Biochemist: The target is YhcF, a GntR-family DNA-binding transcriptional regulator from Sporosarcina.

Target sequence: MLEMDGEKPIYVQIAEWLEREIIDETLKTDAKVYSQYQLAELFNINPATAGKGLTILLDAELIYKKRGLGTFVSADARKKLLAKRKDRTLRRLVHELLDEAKLLGIEEEQLFQLIRAERKERL

Starting nanobody, numbered sequentially: QVQLQESGGGLVQAGGSLRLSCAASGNTDDILIMGWYRQAPGKEREFVAAIAKNGLTRYADSVKGRFTISRDNAKNTVYLQMNSLKPEDTAVYYCASDSGEYWGQGTQVTVSS

Backbone model:
Amino acid sequence: MLEMDGEKPIYVQIAEWLEREIIDETLKTDAKVYSQYQLAELFNINPATAGKGLTILLDAELIYKKRGLGTFVSADARKKLLAKRKDRTLRRLVHELLDEAKLLGIEEEQLFQLIRAERKERL
Amino acid sequence: QVQLQESGGGLVQAGGSLRLSCAASGNTDDILIMGWYRQAPGKEREFVAAIAKNGLTRYADSVKGRFTISRDNAKNTVYLQMNSLKPEDTAVYYCASDSGEYWGQGTQVTVSS
């Protein structure tokens, strides 16, 4: 569901919605993707706004056009999206860890030792 | 080409229920959105409900809480469960796919007071 007065522009939210469809494989490689008019109807938004969302994925080569036939999911789309999501999630978690370590006065080497110990216990 | 066939219309008393079905046939692999529209005599056709392939739904405000759209992707069939029907719901109900690219022939729903 879109947040009409949220922090992100509507067209960004449309792009993220489509990315999730690709990640969860509702839309698989070479599957037909929603047109701007289908998105406009489904979300009750301006087709131009929906089109901007599609353009984000087109520019990232996550989807591709076949002239006269529509828009389709690229072969590498899910792989690219999963890699991007993993990088973002790890970066966020590392930032949270470093912030807490600073608050607790834990030095970098102490933090590395903690990480190594935790890995060893999980093996 | 896609062909849409509605069924389930009829006459019902106010407060009653009906369930409409729409079966899609033909080249159906790329149908992403299915939905229902309705047209009362002398009025313009209006949106009722839509459902995306992933199950995301949208309803017109006039039917929220009373109507439920669902779809069976394996059967390429969409359903409209209509509860608490009102005389104002009297119309020809049309199944549509892909935002009106394909239309069924319609099924009459008549709600008597």

Structural biologist: All structures and binding effects here are computational predictions, not experimental measurements.

Biochemist: The binder's Ala52, in CDR2, rests against the target's Tyr34 and Leu42. What happens to binding with A52G?

Structural biologist: Predicted binding gets much weaker, with no reliable pose. Removing the methyl group probably leaves a gap and loosens the loop.

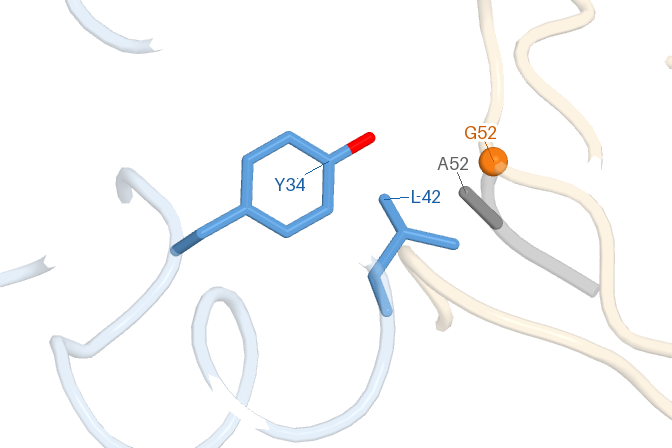
A52G beside target Tyr34 and Leu42, with the old side chain gray, the new residue orange and target residues blue. These views use one predicted model apiece and draw its polar contacts as dashes; the description keeps to bonds found in a majority of the models.

Biochemist: In CDR1, Asp30 has no steady contact and Leu32 touches the target's Val33 and Tyr34. In CDR2, Leu56 covers the target's Trp17, Leu42 and Phe43. How does D30K/L32I/L56V rank against the parent sequence, our best so far?

Structural biologist: Far below, with no dependable pose predicted. The beta-branched side chains may fit poorly, but no single edit can be blamed.

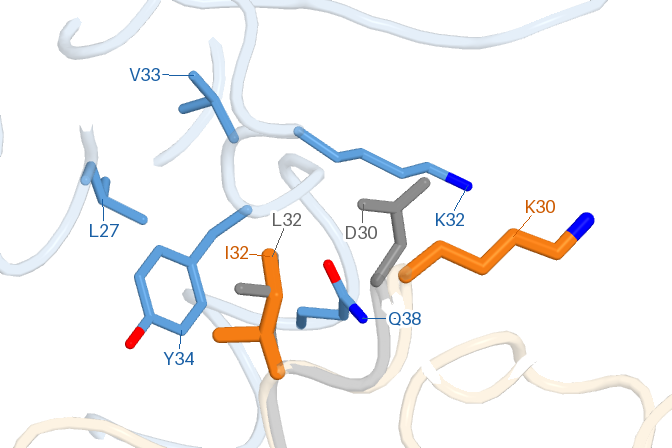
L32I and D30K overlaid on the parent's pose, near target Lys32, Val33 and Tyr34.

Biochemist: Would L32D, at that same contact with the target's Val33 and Tyr34, hurt binding?

Structural biologist: Yes, it's predicted to hurt badly, leaving the pose uncertain. A carboxylate is probably costly to bury against these greasy loop residues.

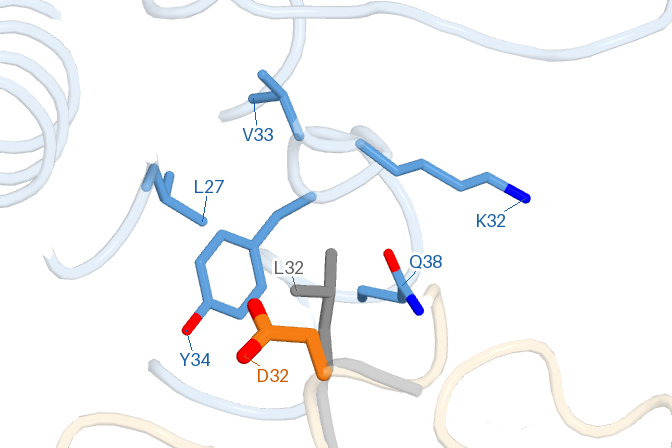
L32D overlaid on the parent's pose, near target Val33 and Tyr34.

Biochemist: Ile33 in CDR1 touches the target's Tyr34 and Gln38, Leu56 covers its Trp17, Leu42 and Phe43, and Ser99 in CDR3 hydrogen-bonds to its Glu41. Should I33L/L56K/S99L bind worse than the parent sequence?

Structural biologist: No, it's predicted to bind far better and becomes the parent sequence. Leu33 meets the target's Gln38, Glu41 and Leu42, Lys56 keeps the old contacts, and Leu99 lies along the target's Tyr37, Gln38 and Glu41. The binder's Phe47 also reaches target Glu41, Ala52 reaches target Trp17, and the Lys53 backbone hydrogen-bonds to target Tyr34. Fuller packing may explain the gain, though the edits aren't separated here.

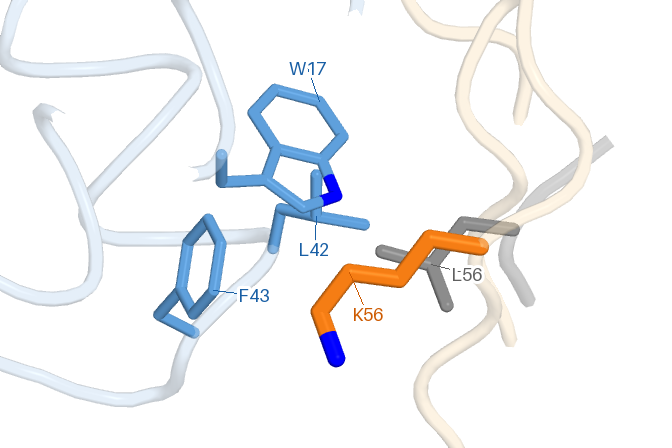
L56K beside target Trp17, Leu42 and Phe43.

Biochemist: Asn54 in CDR2 touches the target's Trp17 and Glu21, hydrogen-bonding to the latter. What does N54S do?

Structural biologist: Predicted binding drops sharply. Serine keeps the hydrogen bond but loses the packing, so that bond alone seems insufficient.

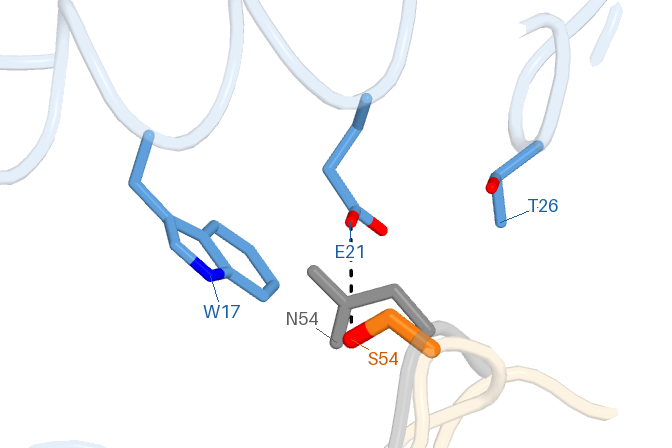
N54S beside target Trp17, Glu21 and Thr26.

Biochemist: Where does N54G rank, replacing that same asparagine against the target's Trp17 and Glu21?

Structural biologist: Above the parent sequence in the predictions, so it is carried forward. Gly54 only grazes the target's Glu21, Thr26 and Tyr34, so lost packing can't fully explain the serine result. Perhaps this turn prefers a backbone shape that glycine adopts easily, asparagine tolerably and serine poorly.

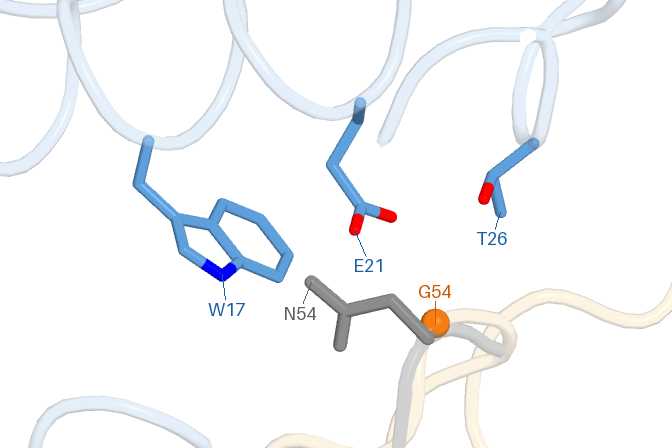
N54G beside target Trp17, Glu21 and Thr26.

Biochemist: Lys56 lies across the target's Trp17, Leu42 and Phe43. Would reverting it with K56L hurt?

Structural biologist: No real effect is predicted, and Lys56 stays. Leucine covers the same patch, suggesting that lysine's hydrocarbon stem does the work. The earlier gain therefore probably owes more to Leu33, Leu99 or both.

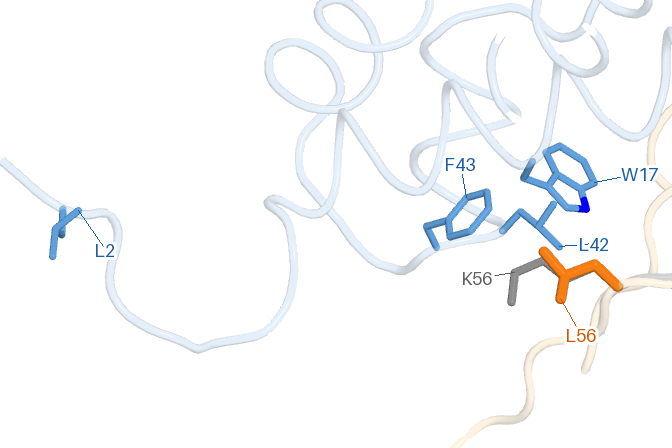
K56L beside target Trp17, Leu42 and Phe43.

Biochemist: Should L32P, replacing the leucine on the target's Val33 and Tyr34, bind worse?

Structural biologist: Yes, far worse by prediction. Proline touches only the target's Tyr34. Asp30 picks up the target's Lys32, but the Lys53 backbone bond goes, as do Leu33's contact and Arg58's salt bridge with target Glu41. The rigid ring may distort CDR1 and shift the binder.

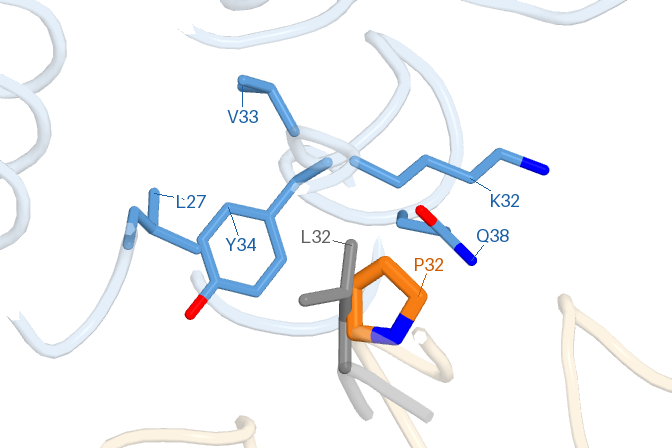
L32P beside target Lys32, Val33 and Tyr34.

Biochemist: Leu32 touches the target's Val33 and Tyr34, and Leu33 its Gln38, Glu41 and Leu42. Arg58 in CDR2 bonds to the target's Glu41 and Asn44 and leans on its Leu42. What happens with L32I/L33P/R58Y?

Structural biologist: Modelled binding gets much weaker, without a trustworthy pose. Reshaping CDR1 or losing arginine's polar bonds could each be responsible.

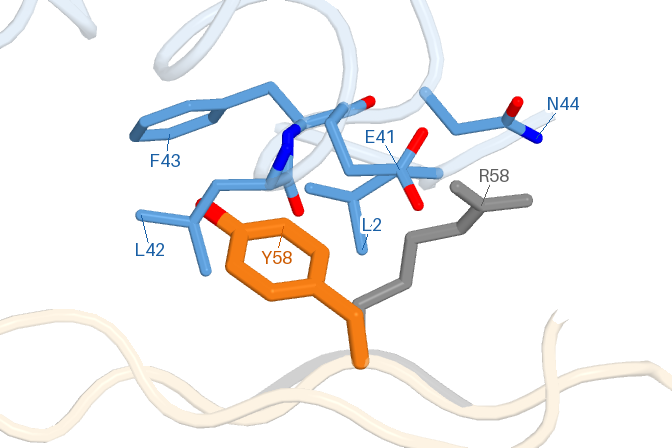
R58Y overlaid on the parent's pose, near target Glu41, Leu42 and Asn44.

Biochemist: Asp98 in CDR3 hydrogen-bonds to the target's Gln38. How does D98I rank?

Structural biologist: Below the parent sequence in predicted binding. Isoleucine cannot make that bond and touches the target's Glu41 instead, while the binder's Leu33, Tyr37 and Phe47 lose their contacts with that glutamate. The aspartate probably helps position the binder along this helix.

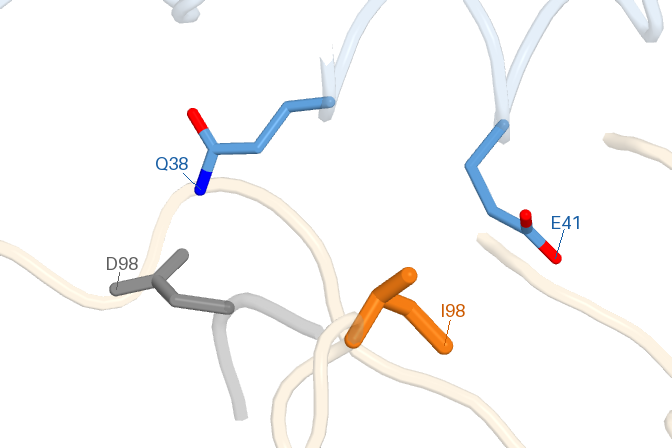
D98I beside target Gln38 and Glu41.

Biochemist: Would K56R hurt, where lysine covers the target's Trp17, Leu42 and Phe43?

Structural biologist: No, predicted binding is about the same, so we keep lysine. Arginine preserves the packing and adds a salt bridge to the target's Glu3. Covering the hydrophobic patch seems to matter more than charge.

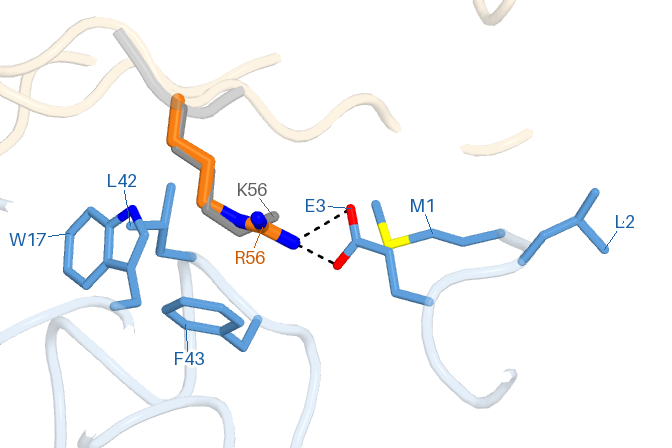
K56R beside target Glu3, Trp17, Leu42 and Phe43.

Biochemist: Ala52 touches the target's Trp17, Tyr34 and Leu42, Gly54 skims its Glu21, Thr26 and Tyr34, and Leu99 lines its Tyr37, Gln38 and Glu41. Should A52T/G54L/L99K bind worse?

Structural biologist: Yes, it's expected to bind far worse, and no clear pose emerges. Added bulk in CDR2 is a plausible cause, but this trial doesn't isolate it.

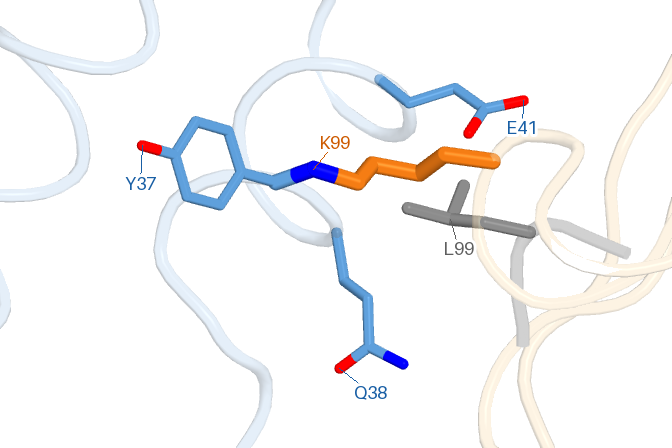
L99K beside target Tyr37, Gln38 and Glu41.

Biochemist: What happens with L99R, on that stretch of the target's Tyr37, Gln38 and Glu41?

Structural biologist: Predicted binding is roughly unchanged, and Leu99 stays. Arginine lies on the same residues, although Arg58 loses its salt bridge to target Glu41. A long stem apparently substitutes for leucine.

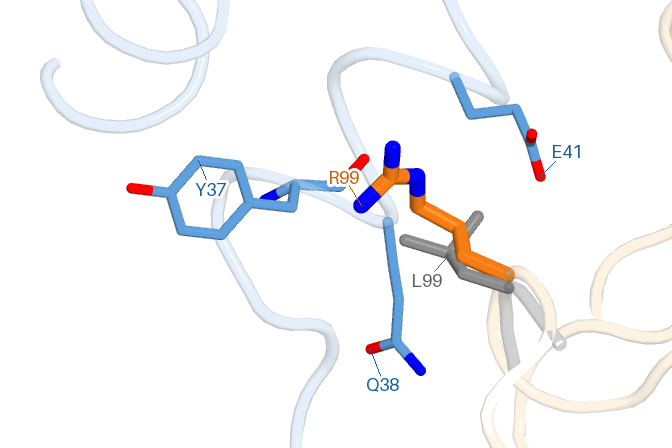
L99R beside target Tyr37, Gln38 and Glu41.

Biochemist: Ala52 sits among the target's Trp17, Tyr34 and Leu42. Where does A52L rank?

Structural biologist: Far below the parent sequence, as modelled. Leucine keeps those neighbors, and the binder's Asp30, Ala50 and Gly54 gain contacts. But the Lys53 backbone bond is lost, and the binder's Tyr37 and Phe47 leave target Glu41. Given the glycine result, this space seems sized for a methyl group.

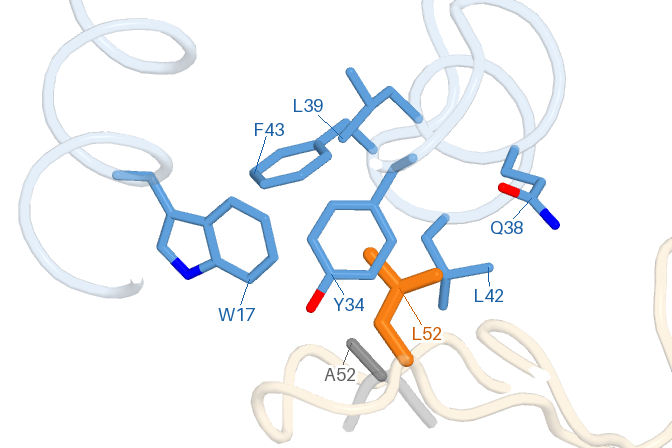
A52L beside target Trp17, Tyr34 and Leu42.

Biochemist: Tyr59 in CDR2 has no steady contact with the target. Would Y59Q hurt?

Structural biologist: No, it's predicted to help, and it joins the parent sequence. Glutamine makes no steady contact either, while Leu33's contact and Arg58's salt bridge with target Glu41 disappear. The contacts don't explain this gain.

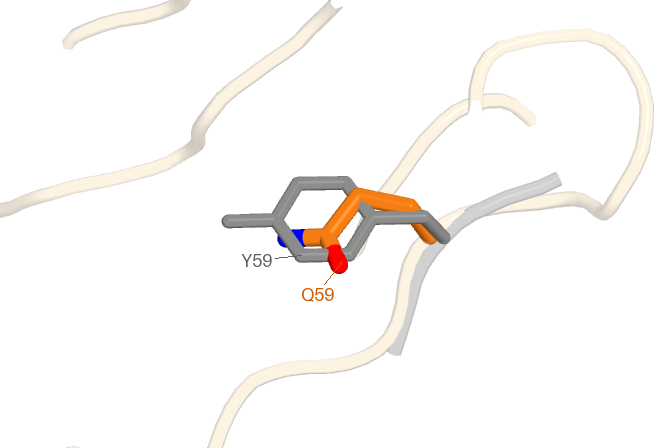
Y59Q, with no target residue close enough to be drawn.

Biochemist: Leu32 now rests on the target's Lys32, Val33 and Tyr34. Should L32F bind worse?

Structural biologist: Yes, the prediction is much worse. Phenylalanine keeps those contacts and adds the target's Leu27, and the Gly54 backbone bonds to target Glu21. The extra contacts don't account for the drop; perhaps the ring fits only with strain.

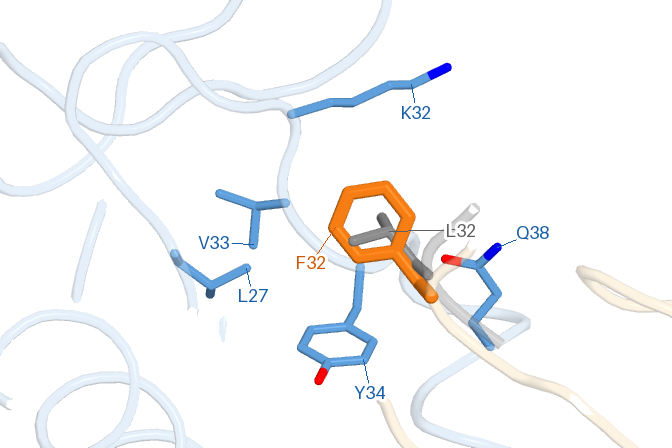
L32F beside target Leu27, Lys32, Val33 and Tyr34.

Biochemist: Arg58 hydrogen-bonds to the target's Glu41 backbone and Asn44, and touches its Leu42. What happens with R58K?

Structural biologist: Predicted binding gets much weaker. Lysine keeps the backbone bond and the Leu42 contact and forms a salt bridge with target Glu41, but loses target Asn44. The binder's Tyr37 and Phe47 also leave that glutamate, and Ala52 leaves target Trp17. Arginine's broad guanidinium group probably spans the helix end and the next loop in a way lysine cannot.

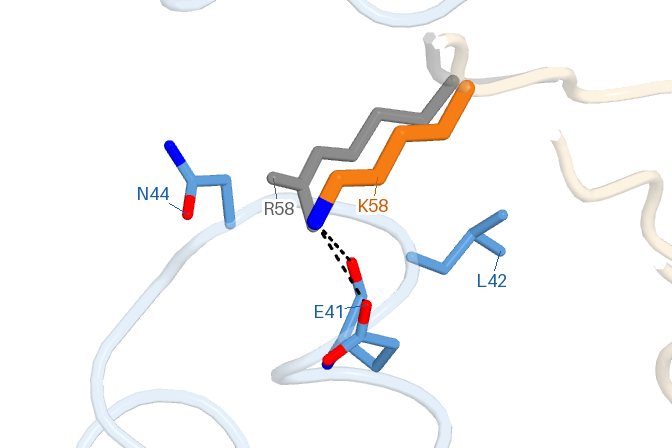
R58K beside target Glu41, Leu42 and Asn44.

Biochemist: How does L32W rank, replacing the leucine on the target's Lys32, Val33 and Tyr34?

Structural biologist: Far below the parent sequence, with no convincing pose predicted. The indole is probably too bulky, consistent with phenylalanine.

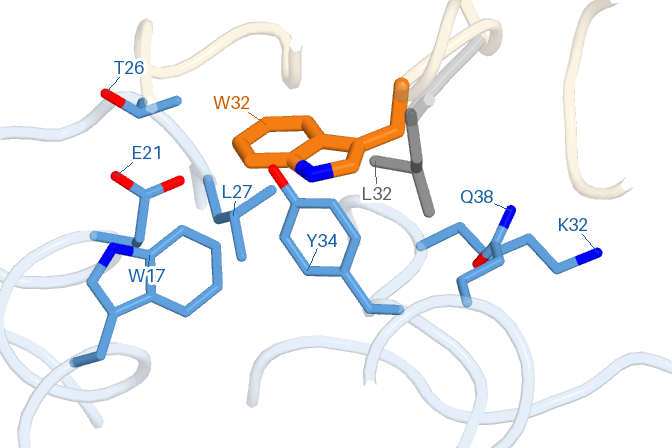
L32W overlaid on the parent's pose, near target Leu27, Lys32 and Tyr34.

Biochemist: Leu32 meets the target's Lys32, Val33 and Tyr34, Ala52 its Trp17, Tyr34 and Leu42, and Arg58 its Glu41, Leu42 and Asn44. Would L32Y/A52K/R58Y hurt?

Structural biologist: Yes, it's predicted to hurt greatly, and the pose is unresolved. Each position is sensitive to other single edits, so any of these could contribute.

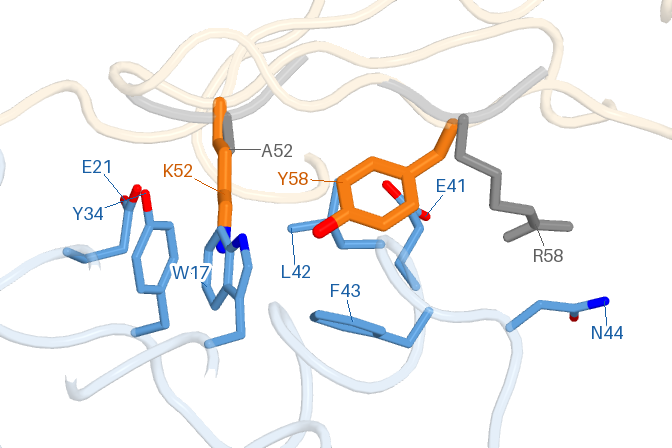
R58Y and A52K overlaid on the parent's pose, near target Trp17, Tyr34, Glu41, Leu42 and Asn44.

Biochemist: Which design comes out best overall?

Structural biologist: The one carrying I33L/N54G/L56K/Y59Q/S99L. It is predicted to bind far better than the starting nanobody, with a confidently modelled interface.

Final sequence: QVQLQESGGGLVQAGGSLRLSCAASGNTDDILLMGWYRQAPGKEREFVAAIAKGGKTRQADSVKGRFTISRDNAKNTVYLQMNSLKPEDTAVYYCASDLGEYWGQGTQVTVSS

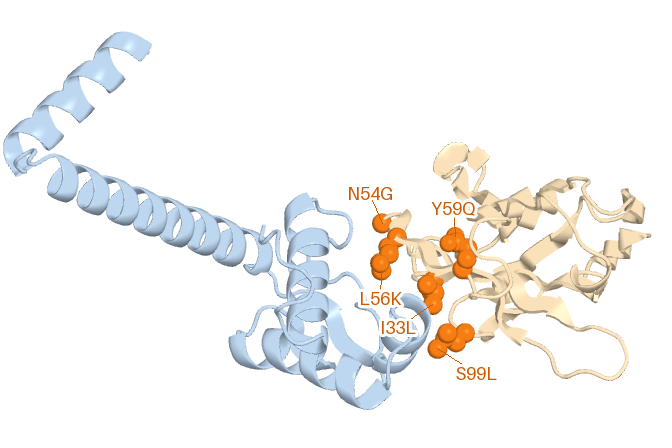
The whole final complex, with the target pale blue, the binder pale orange and side chains that differ from the start as orange spheres.

Biochemist: So what does this target want from a binder?

Structural biologist: The predictions favor close fit at three binder positions: leucine at 32 against the target's Lys32, Val33 and Tyr34; alanine at 52 among its Trp17, Tyr34 and Leu42; and arginine at 58 bridging its Glu41 and Asn44.

Along the target's helix, they favor Asp98 bonding to its Gln38, and the binder's Tyr37 and Phe47 meeting its Glu41. Leu33 and Leu99 also pack there, though their separate contributions are unknown. A long hydrocarbon portion seems sufficient at binder positions 56 (leucine, lysine or arginine) and 99 (leucine or arginine). Glycine is preferred at 54, beside the Lys53 backbone bond to target Tyr34, and glutamine at 59 for reasons that remain unclear.

They argue against aspartate, proline or aromatic rings at 32, shrinking or enlarging 52, serine at 54, lysine at 58 and isoleucine at 98. On this surface, an added contact or salt bridge is no assurance of better predicted binding.